A nanobody against an auxin-responsive protein from Amborella trichopoda

A methionine on one of the target's helices lay at the centre of the site, between a hydrophobic strand bordered by acidic residues and a loop carrying proline and phenylalanine. The target was an auxin-responsive protein from Amborella trichopoda, possibly a single domain of it, and the binder was a nanobody. All structures and binding outcomes described here were computed, not measured.

Target sequence: MADMDDCLSSIEEPNKEQVFRSTKVFMKGQAIGRAVNLNILNSYDQLKDALEDKFQIWGELQNCNHKWVLLYIDHDGEMMIVGDDPWPEFRNIAKKILIYSREEVNRMMMPVDFGF

Starting nanobody: QVQLQESGGGLVQAGGSLRLSCAASGSISRNTSMGWYRQAPGKQRELVAVIFSRYINYADSVKGRFTISRDNAKNTVYLQMDSLRPEDTAVYYCNARRFSVDNEHYWGQGTQVTVSS

Predicted starting complex, target first:
């Protein structure tokens, strides 16, 4: 009789954490993050395309119009600017991605205890 | 642990130029913003310029006259000060702040800049 279900081997593949690595992305001021799988992306341009679609801000990351800044948190909790690392290294070290406005980044660059 | 050492201050006539340097000892990475602040006698400390990665912000009072830059290989931030005015007279402080959930920031001990008329 029929051995019918090659689909079962697909379904029984490693759980999504082993095959699909999920990195949470948050836009500042929004409580709900979006997931992106960095393992299927090959460049910062592809990351920007995916994020523009997920957050419905088409063209606003690719055009470098200075409206948004991408930041990431690494596994040690350090926050860094996206784009300063080679893509293969970034893909492996980014645990969380943040989308901030340029104005918010300008405020973050100043010391919090400045005294004004 | 980060230690900051300013240099390059001094006395200069109005219209002149100075270049301040701030060398960081210890581990400074791209997750650190660095900047210059100043405090004149009887005034509060104020922002002059700050740099984080490719992003730069200047106080309005210095735009077009001062330029901040960073040499990552030397762990050093610079402030080129041109067209100096007597009101630029102050102690200039270097600051470093890590972009993290912790409020880790470090101050240098300051370097005096005096602009005579």
């Amino acid at each position: 009789m029929a051995d019918m279900d090659d689909c079962l081997s697909s379904i029984e593949e490693p759980n999504k954490e082993q095959v699909f690595r999920s990195t949470k992305v948050f836009m500042k001021g929004q409580a709900i993050g979006r997931a992106v799988n960095l393992n299927i992306l090959n460049s910062y341009d592809q990351l920007k395309d995916a994020l523009e679609d997920k957050f419905q801000i088409w063209g606003e990351l690719q055009n470098c119009n200075h409206k948004w800044v991408l930041l990431y948190i690494d596994h040690d909790g350090e926050m860094m600017i996206v784009g300063d690392d080679p893509w293969p290294e970034f893909r492996n070290i980014a645990k969380k991605i943040l989308i901030y406005s340029r104005e918010e980044v300008n405020r973050m660059m100043m010391p919090v205890d400045f005294g004004f | 642990q980060v230690q900051l050492q300013e240099s390059g201050g001094g006395l200069v006539q109005a219209g002149g130029s100075l270049r301040l340097s701030c060398a960081a000892s210890g581990s400074i990475s791209r997750n650190t913003s660095m900047g210059w602040y100043r405090q004149a006698p009887g005034k509060q400390r104020e922002l002059v310029a700050v740099i984080f990665s490719r992003y730069i912000n200047y106080a309005d009072s210095v735009k077009g006259r001062f330029t901040i830059s960073r040499d990552n290989a030397k762990n050093t931030v610079y402030l080129q000060m041109d067209s100096l005015r007597p009101e630029d007279t102050a102690v200039y402080y270097c600051n470093a702040r890590r972009f993290s959930v912790d409020n880790e920031h470090y101050w240098g001990q300051g370097t005096q800049v005096t602009v005579s008329s």

Numbering ran sequentially along each chain rather than by an antibody scheme. Initially, binder S33, V50, F52 and Y55 surrounded the central methionine, target M109, while CDR3 met the strand at target M79. Each step applied swaps to the parent sequence, the best design up to that point.

The first step swapped Y to R at position 55, N to A at 57 and F to P at 99, and predicted binding was far lower. No reliable pose emerged. Binder Y55 had covered target V69, I81, R102 and M109, whereas N57 only grazed the helix. Proline lacks an amide hydrogen, which may have broken the backbone bond between binder F99 and target M79.

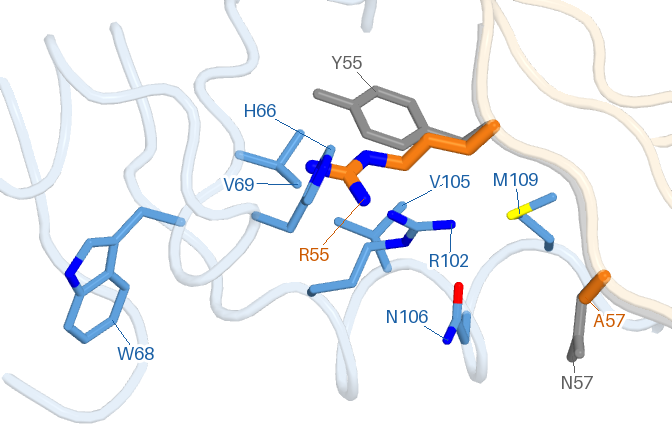
Y to R at 55 and N to A at 57, laid onto the parent's pose near target V69, R102 and M109, with old side chains gray, new ones orange and target residues blue. Each close-up shows one of several predicted models, with close polar atoms joined by dashes; some don't hold up in repeat predictions, and the text doesn't count them.

The binder bearing F to G at position 52 and Y to F at 55 was predicted to engage the target far less tightly than the parent sequence. Its placement was uncertain. Glycine removed a ring that had rested on target I81 and M109, plausibly a greater loss than the hydroxyl at 55.

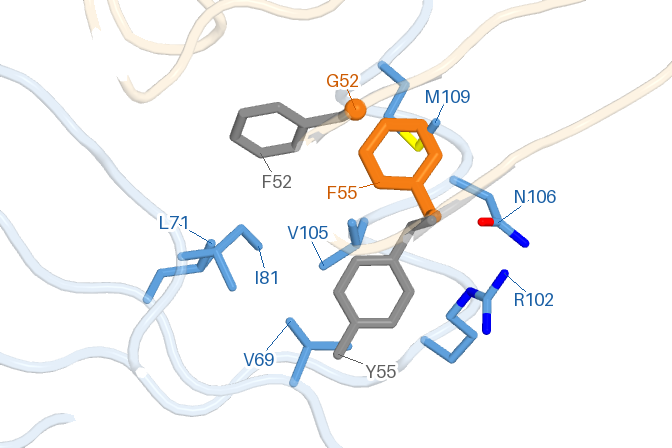
F to G at 52 and Y to F at 55, laid onto the parent's pose near target I81 and M109.

Following I to D at position 51 and N to K at 57, predicted affinity decreased. Both original residues had only brushed the target, and the variant had no dependable pose, so contacts offered little explanation. Position 51 usually faces the nanobody core, where a charge would be costly.

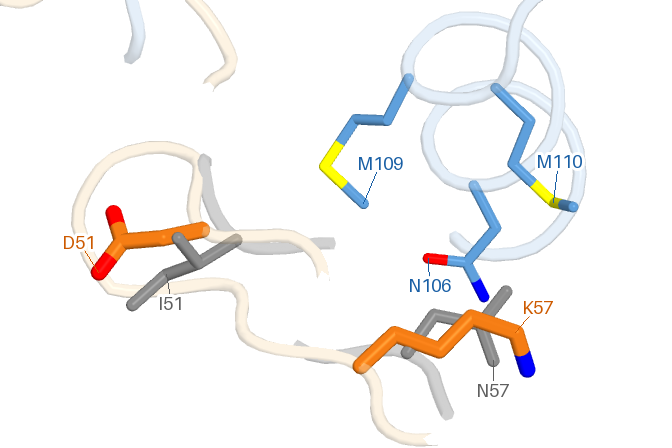
I to D at 51 and N to K at 57, near target N106 and M109.

For R to P at position 98, modelled binding was weaker than that of the parent sequence. The arginine had formed a salt bridge with target E78. Proline removed the charge and may have distorted CDR3, though no trustworthy pose was available to show this.

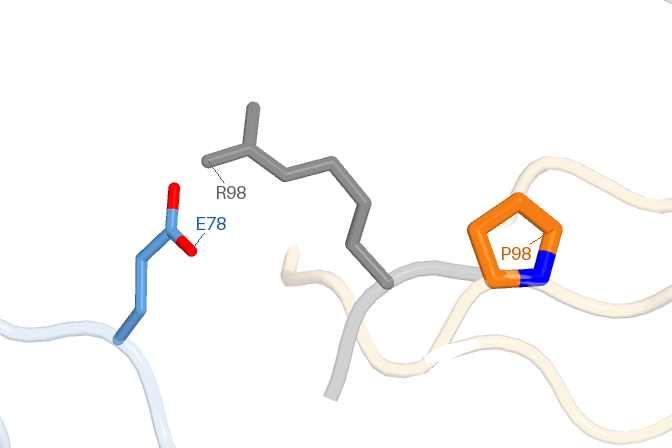
R to P at 98, beside target E78.

With S to P at position 53, predicted binding was much lower, again without a settled pose. The serine had lain against target I81 and hydrogen-bonded to D84. Proline cannot donate that bond and may also have strained the CDR2 turn.

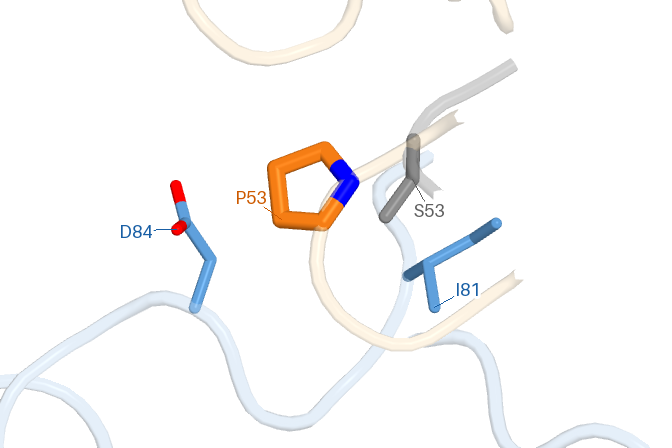
S to P at 53, beside target I81 and D84.

The binder bearing N to P at position 103 was predicted to engage more tightly, and it became the parent sequence. The asparagine had made no lasting contact, whereas proline settled against target V112. Binder N31 also gained contacts with target M79 and M80, and binder R97 with target M108. The ring probably added nonpolar contact while steadying the loop.

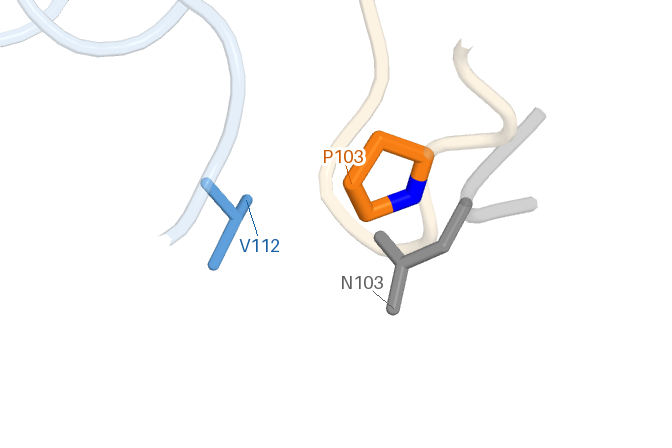
N to P at 103, beside target V112.

Following F to L at position 99, S to G at 100 and H to N at 105, computed affinity increased, and all three were carried forward. In the parent, binder F99 had spread across target L71, M79, V105, M108 and M109. Leucine touched less, keeping M108, but bonded backbone to backbone with M79. Binder V101 paired likewise with target G77, and binder N105 rested on target P111. Although the preceding gains at binder N31 and R97 disappeared, the swaps together seemed to align CDR3 better with the target strand.

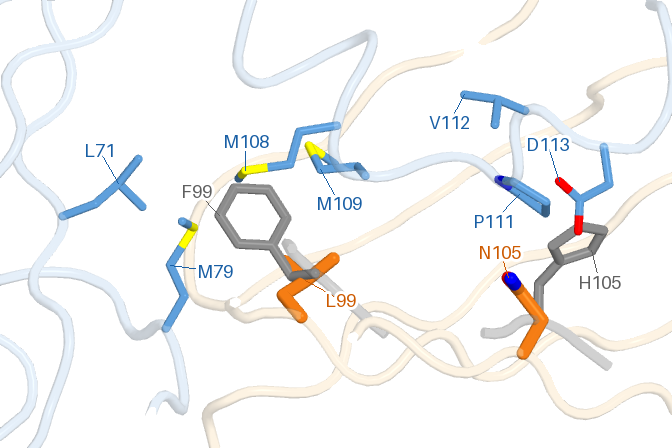
F to L at 99 and H to N at 105, near target M79, M108 and P111.

The variant with R to F at position 30 and R to Q at 98 had weaker predicted binding than its parent. Binder R30 had lain on target M80 and formed a salt bridge with D85, while phenylalanine found no stable partner. Glutamine hydrogen-bonded to target E78, which R98 had by then only skimmed, but this apparently did not compensate.

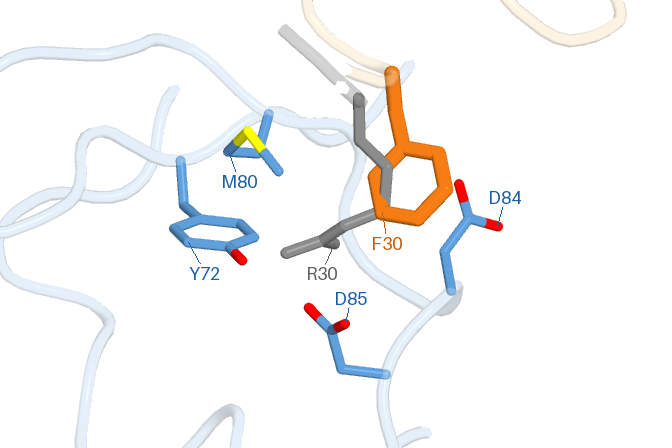
R to F at 30, near target M80 and D85.

For R to K at position 97, predicted binding held about steady, and the parent sequence was retained. Lysine preserved the hydrogen bonds to the backbone of target M108 and M110, while its packing moved from M110 and P111 to M109. The guanidinium group thus appeared dispensable.

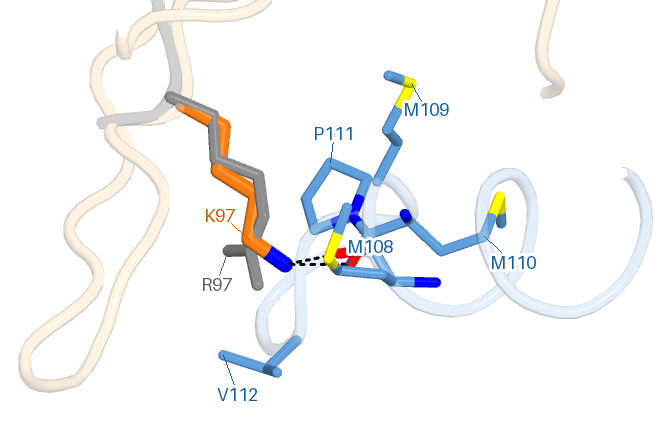
R to K at 97, near target M108 through P111.

The binder bearing N to D at position 105 was expected to engage about as tightly as its parent and was not adopted. Both side chains lay against target P111, suggesting that this contact was indifferent to the added charge.

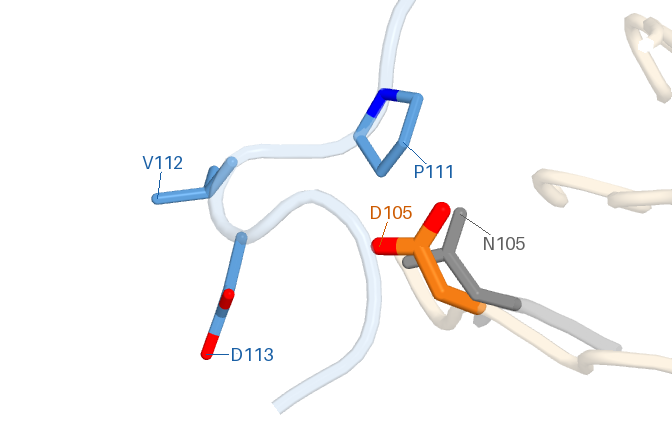
N to D at 105, near target P111 and D113.

After V to T at position 50 and N to D at 95, modelled affinity decreased. These positions still touched target M109 and P111, respectively, although binder R97 lost its contact with that proline. Greater polarity against nonpolar partners was a plausible cause.

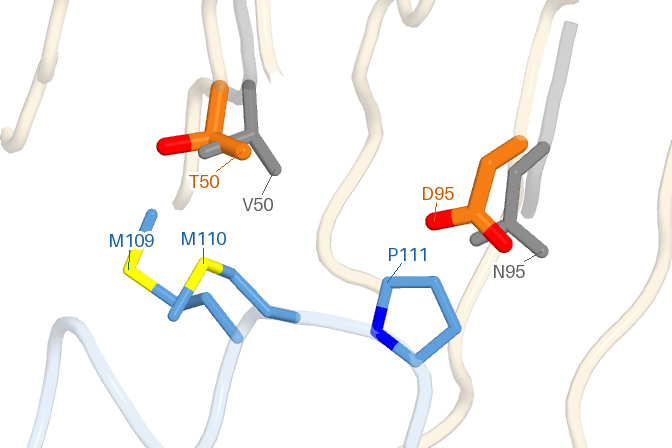
V to T at 50 and N to D at 95, near target M109 and P111.

The variant combining N to D at position 31, R to K at 54 and Y to W at 55 had far weaker predicted binding. Binder N31 had hydrogen-bonded to target E78, whereas aspartate shifted to M80 and I81, close to the like charge of D84. Lysine kept the salt bridge to target D84 but lost the bond to the V82 backbone. Tryptophan left target I81 for V105 and M109, and binder S33 lost its hold on that methionine. Repulsion and crowding may both have contributed.

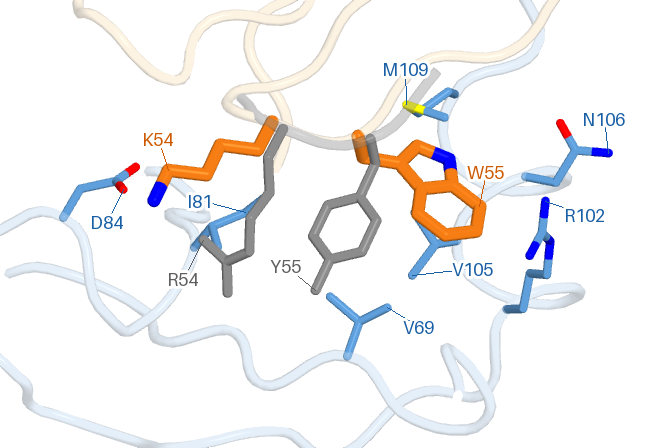
R to K at 54 and Y to W at 55, near target I81, D84 and M109.

For F to M at position 52, computed binding was lower. Methionine still touched target I81 and M109, but binder S33 lost its bond to the target's M109 backbone and binder L47 left target M110. A rigid ring seemed to organize this region better than a flexible chain.

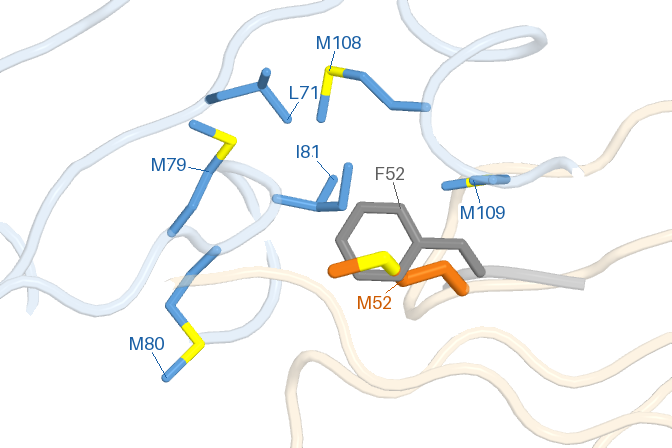
F to M at 52, near target I81 and M109.

The binder bearing N to D at position 31, V to M at 50 and N to Q at 57 was predicted to engage less tightly. Aspartate again approached target D84, and binder S53 lost its hydrogen bond there. Methionine scarcely reached target M109, on which valine had rested, while glutamine kept the contact with target N106. The recurring shift made the acid at 31 suspect, although it was never tested alone.

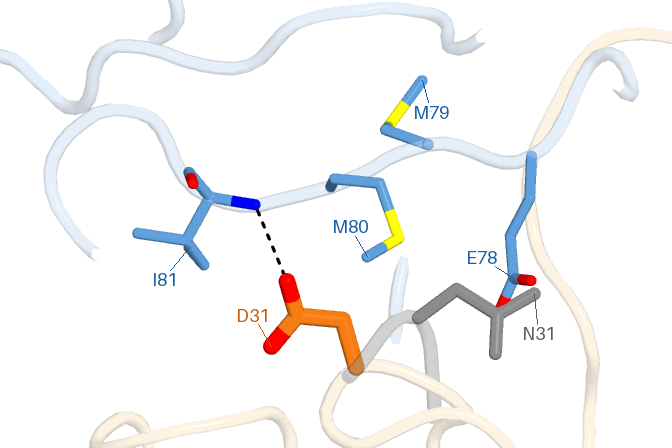
N to D at 31, near target E78, M80 and I81.

Following R to Y at position 30, S to T at 33 and S to R at 53, predicted affinity fell sharply. Tyrosine gave up the salt bridge to target D85, and threonine lost serine's contacts with target M109. Arginine at 53 replaced a hydrogen bond to target D84 with a salt bridge, yet this did not rescue the combination, perhaps because the turn had little room for it.

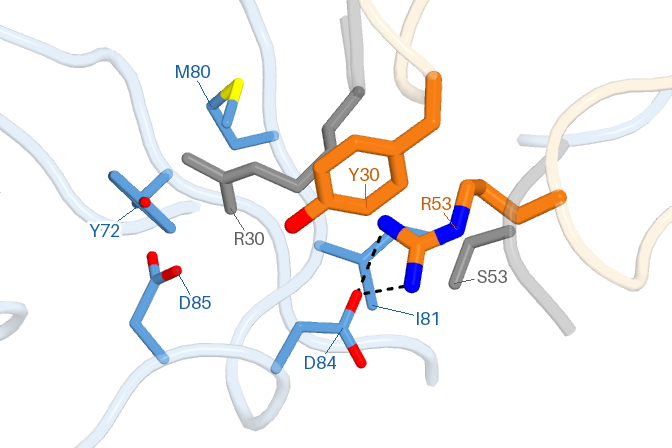
R to Y at 30 and S to R at 53, near target I81, D84 and D85.

The variant with Y to L at position 55 and R to L at 97 had stronger predicted binding and became the parent sequence. Leucine at 55 kept target V69 and I81 and exchanged R102 for M109. Leucine at 97 surrendered arginine's bonds to the target backbone but stayed against M110. Compact nonpolar side chains apparently suited this greasy surface, though neither swap could be credited alone.

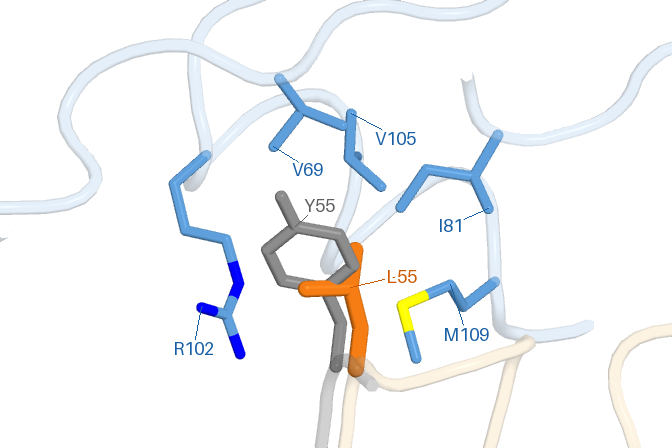
Y to L at 55, near target V69, I81 and M109.

With R to P at position 30 and S to L at 33, predicted binding was essentially unchanged, and the parent sequence stood. Proline lost target M80 and D85, and leucine touched target M109 without serine's hydrogen bond. New contacts from binder S29 to target E78 and M80 may have compensated, so neither original interaction appeared essential.

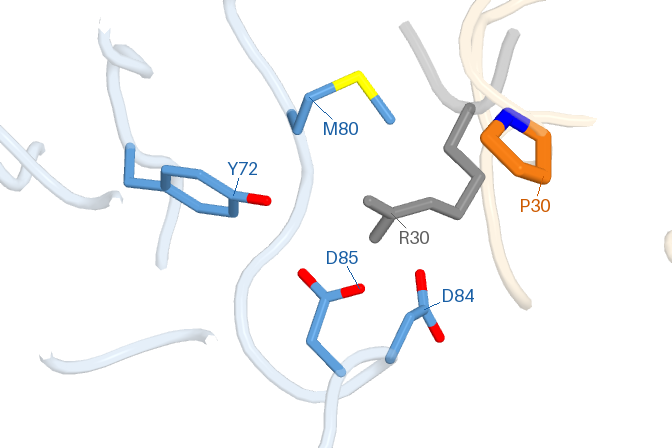
R to P at 30, near target M80 and D85.

The best design overall was the one from step 16, carrying L55, L97, L99, G100, P103 and N105. Its modelled interface was confident, and its predicted binding was far stronger than that of the starting nanobody.

Final nanobody: QVQLQESGGGLVQAGGSLRLSCAASGSISRNTSMGWYRQAPGKQRELVAVIFSRLINYADSVKGRFTISRDNAKNTVYLQMDSLRPEDTAVYYCNALRLGVDPENYWGQGTQVTVSS

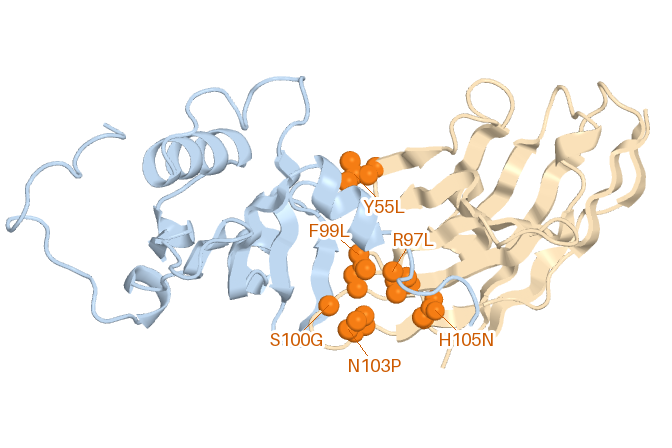
The final complex, with the target pale blue, the binder pale orange and side chains that differ from the start as orange spheres.

The predictions favored a nonpolar centre over target V69, I81, M109 and M110, with an aromatic ring at binder position 52, valine at 50 and leucines at 55 and 97. They also favored a CDR3 with L99, G100 and P103, its backbone paired with target G77 and M79. Binder Y37 and W107 covered target P111 and F114, though neither was varied. At the acidic rim, the preferred design offered target D84 a small hydrogen-bond donor at binder position 53 and arginine at 54.

The predictions disfavored proline at binder positions 53 and 98 and replacement of the ring at 52. On the less certain evidence of combined swaps, they also argued against acids at 31, 51 or 95, aromatics at 30, and arginine or tryptophan at 55.